Researcher: The target is a DUF5666 domain-containing protein from unclassified Lachnospiraceae: MDNNFLTQITNGTIDAVETGRGGSFVLVSYSDCPTCSRDNQQIRLNVTGNTVILDENSNRIPITDLRVGMTVNAAFSNATTRSIPPQSAAFVIQVIGRPRNDNVTIGRIVDIDRQNRSFTTISDANLSTVIRFNVADDAQIFNAFGRPMNFSGLVPGLRVRVRHAAFMTASIPPQTTAFEIRVVR

The starting design is a 64-residue minibinder: MHRFQREYADVPFESFQDVLDAYRRYIGDPNYKISWKERIELLKFFMKQLGGSEEAVLKYFNSN

This is the structural model for those sequences.
């Protein structure tokens, strides 16, 4: 019997890596549309000791070697949850590329939602470009002097450079995950 | 036909652990250079050896 319970993605981008006694997972952005210019899907891939994780040279590596921004291919179960993002059991995760820095937005903070750990920017270059950023728990945040700061230090009016996931929602404004936030002058 | 299919075509697996050992040897072997497409075919081949049951495959990957 053909095993149609397997799904694969290619050229996905790692948005988050979490480890712990309650379980480990990797968030991956990907495109299910061959003509789309950006990733329009996200999946939470649950990782166990039976999941095979490979580096670029097909050497086995632990989940702790995976980094945000890496490009991966993944094989996982078709049995996905109905959550947002959907969750599935990962069979194989293969790194195919190092972190890319081409997902960077520069803009001014116009709104902050502290309860949901998010903020919204308007682009300096295009005032019609508005993006909402959900701040990853392990996101690095730096003040204008390049020193670490807490999320609480972000306030409306600050100009920031944000490194973020390739994935953006179809909502208005589009939403994505911020991994690094730098206050800029 | 892929190399893993030829190598395991006539090998009788006697236990679930034998299938797991073969799977891990090939899908994680740095000296066995295969494309992603071939890696998916390898995974499907070994899932079929686990009985072809989605339940059996998910039980394996959801437990340690």
């Amino acid at each position: 019997m053909d095993n149609n319970f397997l799904t694969q993605i290619t050229n996905g981008t790692i948005d988050a890596v979490e480890t712990g006694r309650g379980g480990s997972f990797v968030l991956v952005s990907y495109s299910d549309c061959p003509t789309c210019s950006r990733d329009n899907q996200q999946i939470r891939l649950n990782v166990t000791g039976n999941t095979v994780i490979l580096d670029e040279n097909s050497n086995r590596i632990p989940i702790t070697d995976l980094r945000v921004g890496m490009t991966v291919n993944a094989a996982f179960s078709n049995a996905t949850t109905r959550s947002i993002p959907p969750q599935s059991a990962a069979f194989v995760i293969q790194v195919i590329g190092r972190p890319r820095n081409d997902n960077v937005t520069i803009g001014r903070i116009v709104d902050i939602d502290r309860q949901n750990r998010s903020f919204t920017t308007i682009s300096d270059a295009n005032l019609s470009t508005v993006i909402r950023f959900n701040v990853a728990d392990d996101a690095q945040i730096f003040n204008a002097f390049g020193r670490p700061m807490n999320f609480s230090g972000l306030v409306p009016g600050l100009r920031v450079r944000v490194r973020h996931a390739a994935f953006m929602t179809a909502s208005i404004p589009p939403q994505t995950t911020a991994f690094e936030i730098r206050v800029v002058r | 036909m892929h190399r893993f299919q030829r190598e395991y075509a006539d090998v009788p697996f006697e236990s679930f652990q034998d299938v797991l050992d073969a799977y891990r040897r090939y899908i994680g072997d740095p000296n066995y250079k295969i494309s992603w497409k071939e890696r998916i075919e390898l995974l499907k081949f070994f899932m079929k050896q686990l009985g072809g049951s989605e339940e059996a495959v998910l039980k394996y990957f959801n437990s340690n």

Where do they meet?

Modeller: All structures and binding effects here are computed, not measured. The binder's helices lie against target strands and nearby loops. Binder L43, M47, V57 and F61 cover a hydrophobic patch formed by target F5, L6 and F91. Binder W36 lies against target N73, A74, A75, V92 and Q94, while target loop residues T48, N50 and S58 offer hydrogen bonds.

Researcher: What does E54D/F61P do?

Modeller: Binder E54 rests on target F5, while F61 contacts target N50 and F91 and hydrogen-bonds to T48 through its backbone. Computed binding goes down. No reliable pose emerges; proline may distort the fourth helix, but the replacements are not separated.

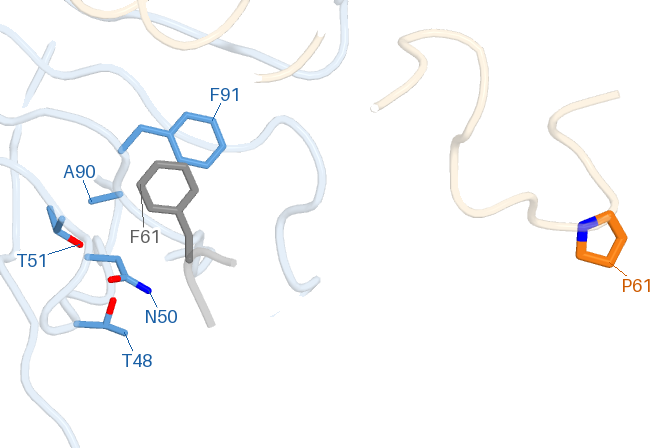
F61P overlaid on the earlier pose near target T48, N50 and F91, with the old side chain gray, the new one orange and target residues blue. Each close-up shows one of several predicted models, with close polar atoms joined by dashes; the text counts only contacts that most of the models share.

Researcher: And N64S, where the asparagine grazes target G49 and N50?

Modeller: It is predicted to be neutral and is not kept. Serine makes no lasting contact, suggesting that this terminal residue contributes little.

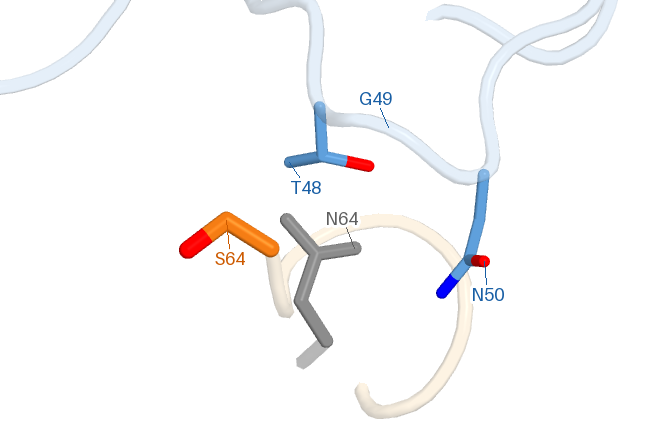
N64S beside target T48, G49 and N50.

Researcher: What about M47R/Y60R?

Modeller: M47 touches target F5, L6 and F91; Y60 lies against target N50 and forms a backbone hydrogen bond to it. The pair is computed to be strongly unfavorable, leaving the pose uncertain. Charge on the hydrophobic patch is a plausible cause, though losing tyrosine may also matter.

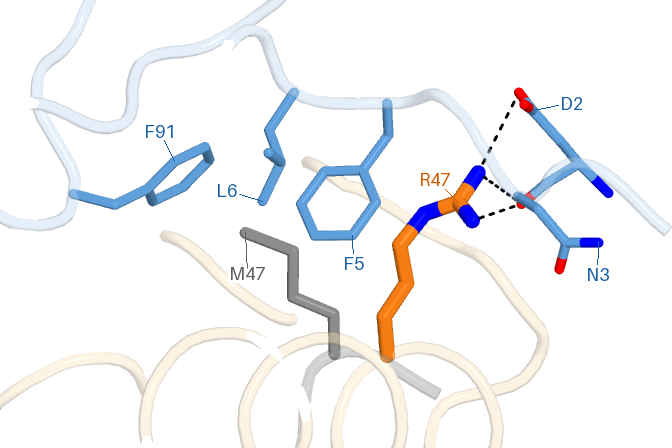
M47R near target F5, L6 and F91.

Researcher: L43 sits on target L6 and F91, and G52 skims target F5. How does L43Y/G52M fare?

Modeller: Computed binding goes down sharply, and the binder has no dependable placement. Both replacements add bulk, so either might crowd the patch.

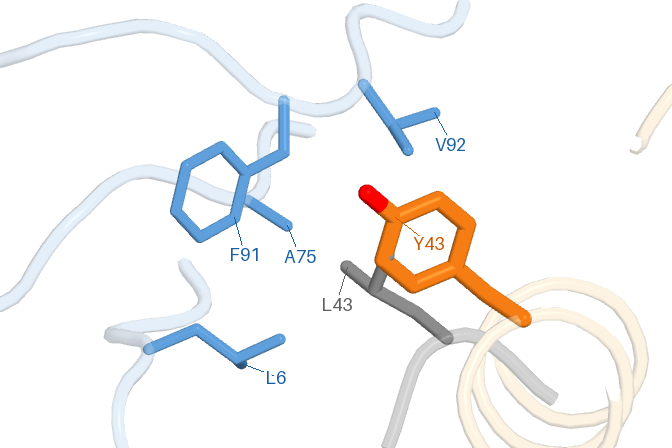
L43Y among target L6, A75, F91 and V92.

Researcher: And G28M, at a loop glycine that brushes target L54, S58 and R60?

Modeller: Computed binding is essentially unchanged, so glycine stays. Methionine only grazes R60, and binder S63 loses its backbone hydrogen bond to target N50, apparently at little cost.

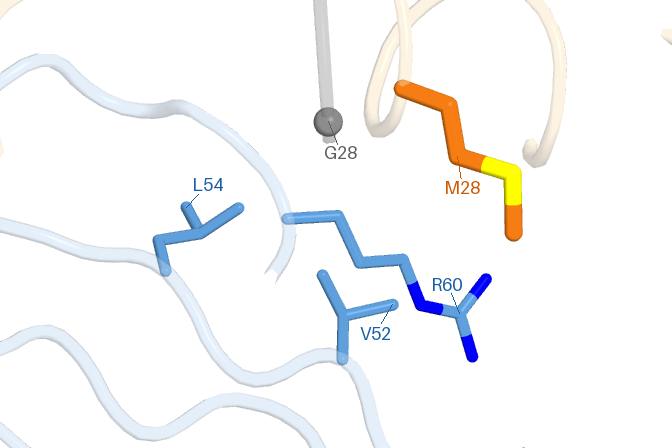
G28M near target V52, L54 and R60.

Researcher: What happens with P30F/W36N?

Modeller: P30 lightly touches target N57, S58 and N59. W36 has its broad strand contact and a hydrogen bond to target Q8. The variant is predicted to be strongly deleterious, with no trustworthy pose. Asparagine probably cannot cover the tryptophan's surface, although removing proline could also alter the binder's loop.

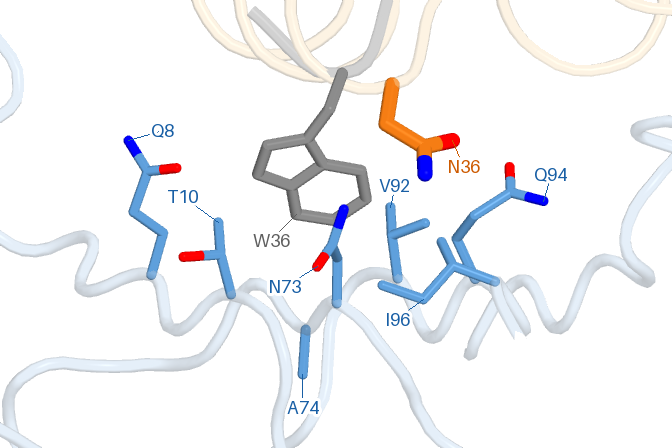
W36N overlaid on the earlier pose near target Q8, N73, V92 and Q94.

Researcher: I40 contacts target L6 and Q8, while K48 just reaches target M1. What of I40S/K48L?

Modeller: It is computed to be unfavorable. The pose is unresolved; small, polar serine may give up useful packing, but its share of the effect is unknown.

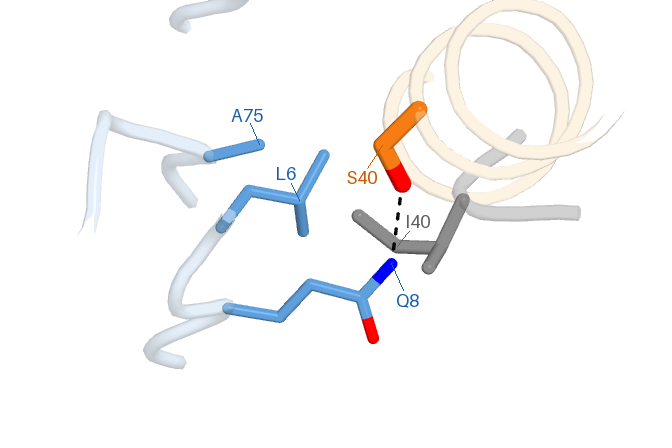
I40S beside target L6, Q8 and A75.

Researcher: How about L43K alone, at the leucine against target L6 and F91?

Modeller: Computed binding goes down steeply, without a reliable pose. This isolates position 43 and suggests that burying a charge between those nonpolar side chains is costly.

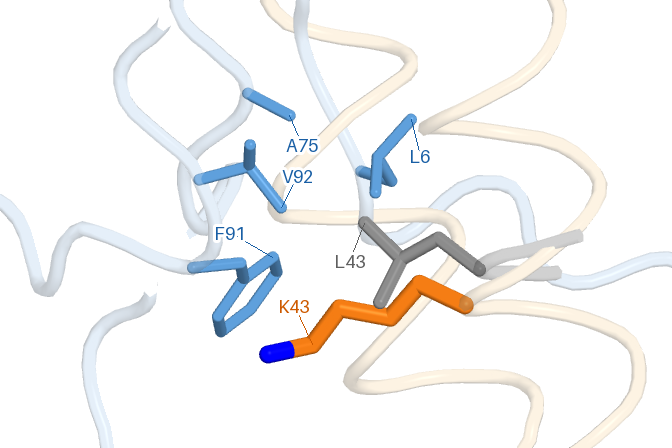
L43K overlaid on the earlier pose near target L6, F91 and V92.

Researcher: And L43D/F61Y, changing two residues that touch target F91?

Modeller: That is predicted to be strongly deleterious, and placement is again uncertain. Aspartate probably suits the patch as poorly as lysine does. The tyrosine cannot be judged separately.

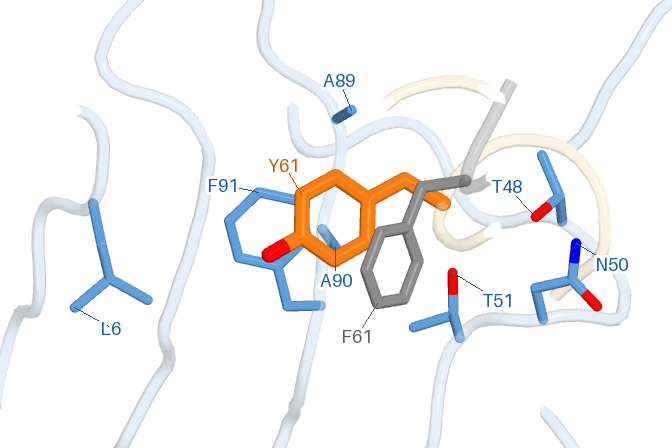
F61Y overlaid on the earlier pose near target T48, N50 and F91.

Researcher: Q49 has no persistent target contact, and V57 rests on target F5 and F91. What does Q49N/V57I do?

Modeller: Computed binding goes up substantially, making this the working design. N49 remains off the interface and I57 keeps both partners, while binder M47 loses target F5 and S63 loses its bond to target N50. Isoleucine's extra carbon may fill the patch better, though an indirect contribution from N49 is possible.

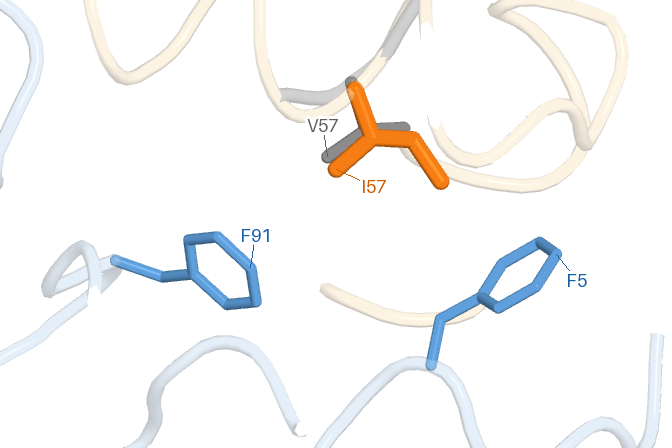
V57I against target F5 and F91.

Researcher: What about L58F, where leucine skims target S77, A79 and A89?

Modeller: It is computed to be unfavorable. Phenylalanine settles against A79, but binder I40 loses target L6. The larger ring may shift the binder at the expense of packing elsewhere.

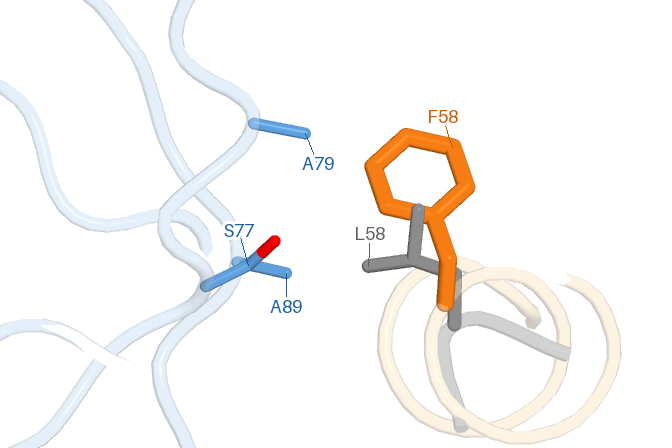
L58F near target S77, A79 and A89.

Researcher: And F16L/K44M?

Modeller: In the working design, F16 lacks a stable contact and K44 only brushes target M1. The pair is predicted to be beneficial and is carried forward. L16 meets target V52 and M44 meets target N3. Binder M47 trades target F91 for F5, and I40 loses target L6. The new packing may outweigh those losses, but neither replacement can take sole credit.

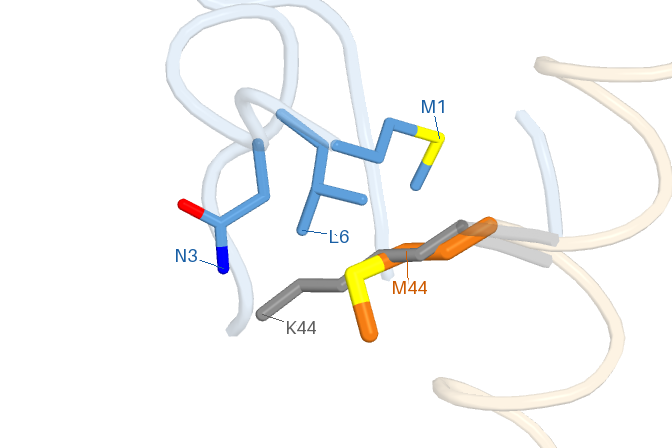
K44M beside target M1, N3 and L6.

Researcher: Q5L/L16F changes a glutamine without steady contact and the leucine now on target V52. What follows?

Modeller: Computed binding goes down, so Q5 and L16 stay. L5 finds no partner, while F16 now touches target V52 and V92. These contacts do not explain the decline, although both variants at position 16 are consistent with a preference for leucine.

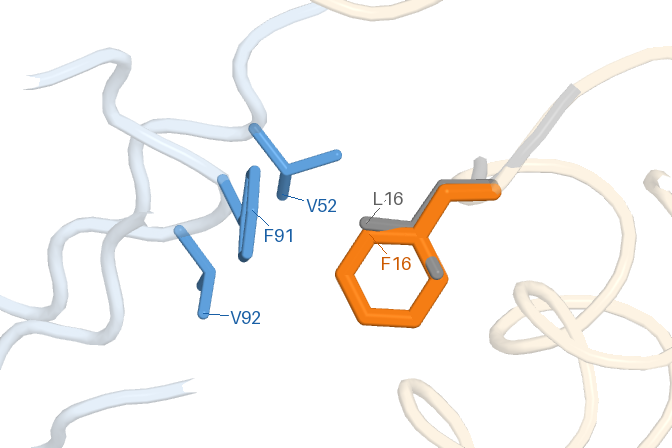
L16F near target V52, F91 and V92.

Researcher: How does R24E/F61V compare?

Modeller: R24 now grazes target N57 and S58, and F61 still engages target T48, N50 and F91. The variant is computed to be strongly unfavorable. E24 has no lasting contact; V61 keeps T48 and F91 but loses N50. Binder S63 also loses a backbone bond to T48. Reduced packing, the charge reversal or both could be responsible.

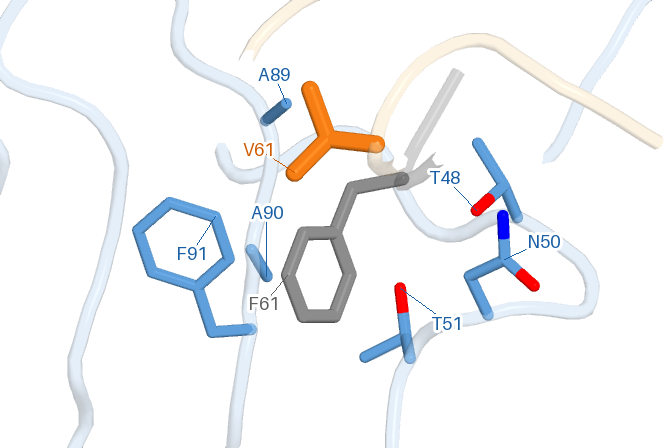
F61V near target T48, N50 and F91.

Researcher: And Y60W/F61R, at the two aromatics lying against target N50?

Modeller: Computed binding goes down markedly, with no dependable pose. Arginine may be poorly accommodated beside target F91, and tryptophan may crowd the target loop.

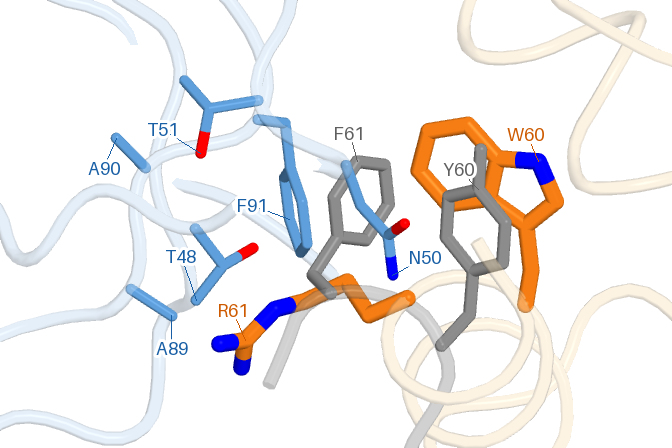
Y60W/F61R beside target T48, N50 and F91.

Researcher: R39 lies on target L54 and hydrogen-bonds to target S58 and Q94. What does R39I do?

Modeller: It is predicted to be strongly beneficial and joins the working design. I39 contacts target L54 and V92. Binder L20 now reaches L54 too, and R24 hydrogen-bonds to target S58 and the backbone of N57. A compact hydrophobic side chain probably suits this nonpolar surface, while R24 takes over the polar contact with the loop.

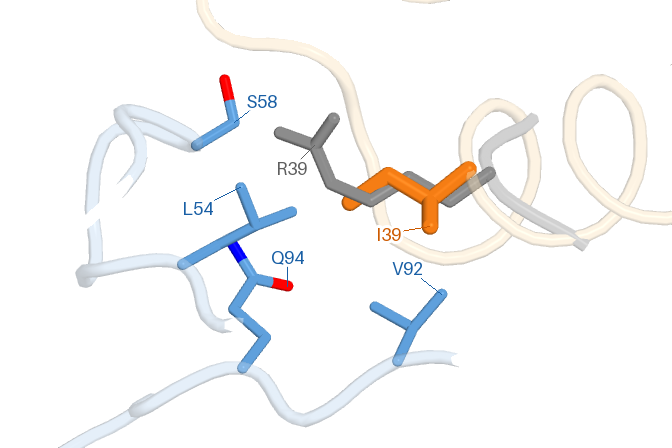
R39I among target L54, S58, V92 and Q94.

Researcher: What about F61A, removing the ring from target N50 and F91?

Modeller: It is computed to be unfavorable. Alanine keeps F91 and the backbone bond to target T48 but loses packing against N50. Binder Y60 gains a hydrogen bond to the N50 backbone, which apparently does not make up for the ring.

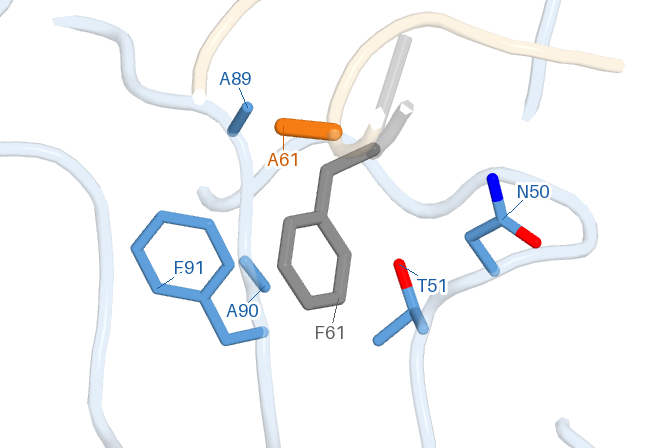
F61A near target N50, A90 and F91.

Researcher: And E54S, at the glutamate on target F5?

Modeller: It is predicted to be neutral and is not adopted. Serine also contacts F5, so the charge seems dispensable.

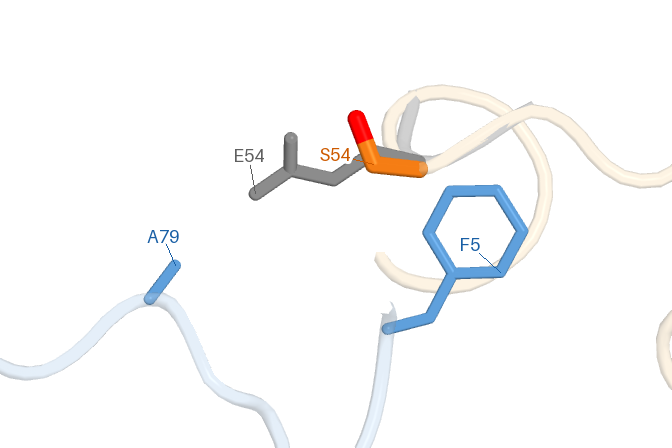
E54S beside target F5 and A79.

Researcher: Which design is best overall?

Modeller: The one carrying F16L/R39I/K44M/Q49N/V57I, with a confidently modelled interface and predicted binding far above the start: MHRFQREYADVPFESLQDVLDAYRRYIGDPNYKISWKEIIELLMFFMKNLGGSEEAILKYFNSN

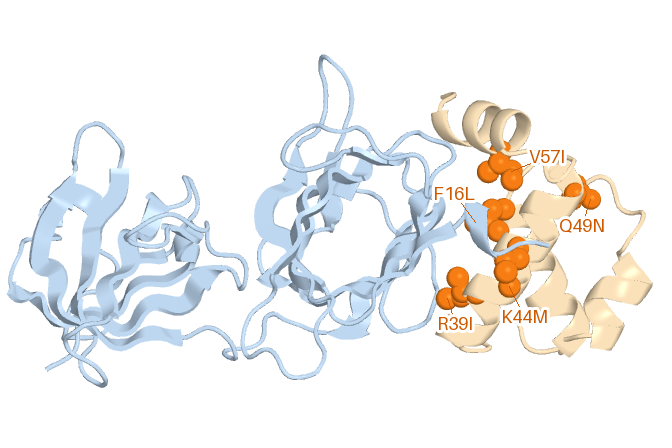
The final complex, with the target pale blue, the binder pale orange and side chains that differ from the start as orange spheres.

Researcher: What does this target want from a binder?

Modeller: The predictions favor medium-sized hydrophobic side chains: binder I39 on target L54 and V92, L43 on target L6 and F91, and I57 on target F5 and F91. They also favor the ring of binder F61 beside target N50 and F91. Single replacements support positions 39, 43 and 61. The case for I57, for nonpolar L16, I40, M44 and M47, and for aromatic W36 and Y60 rests on paired changes.

Around that core, they favor hydrogen bonds from binder R24 to the target's N57–N59 loop, from W36 to target Q8, and from the binder's backbone at 60, 61 and 63 to target T48 and N50. They argue against charge at binder 43, shrinking F61 and enlarging L58 to phenylalanine, and less certainly against charge at 47 or small polar residues at 36 and 40.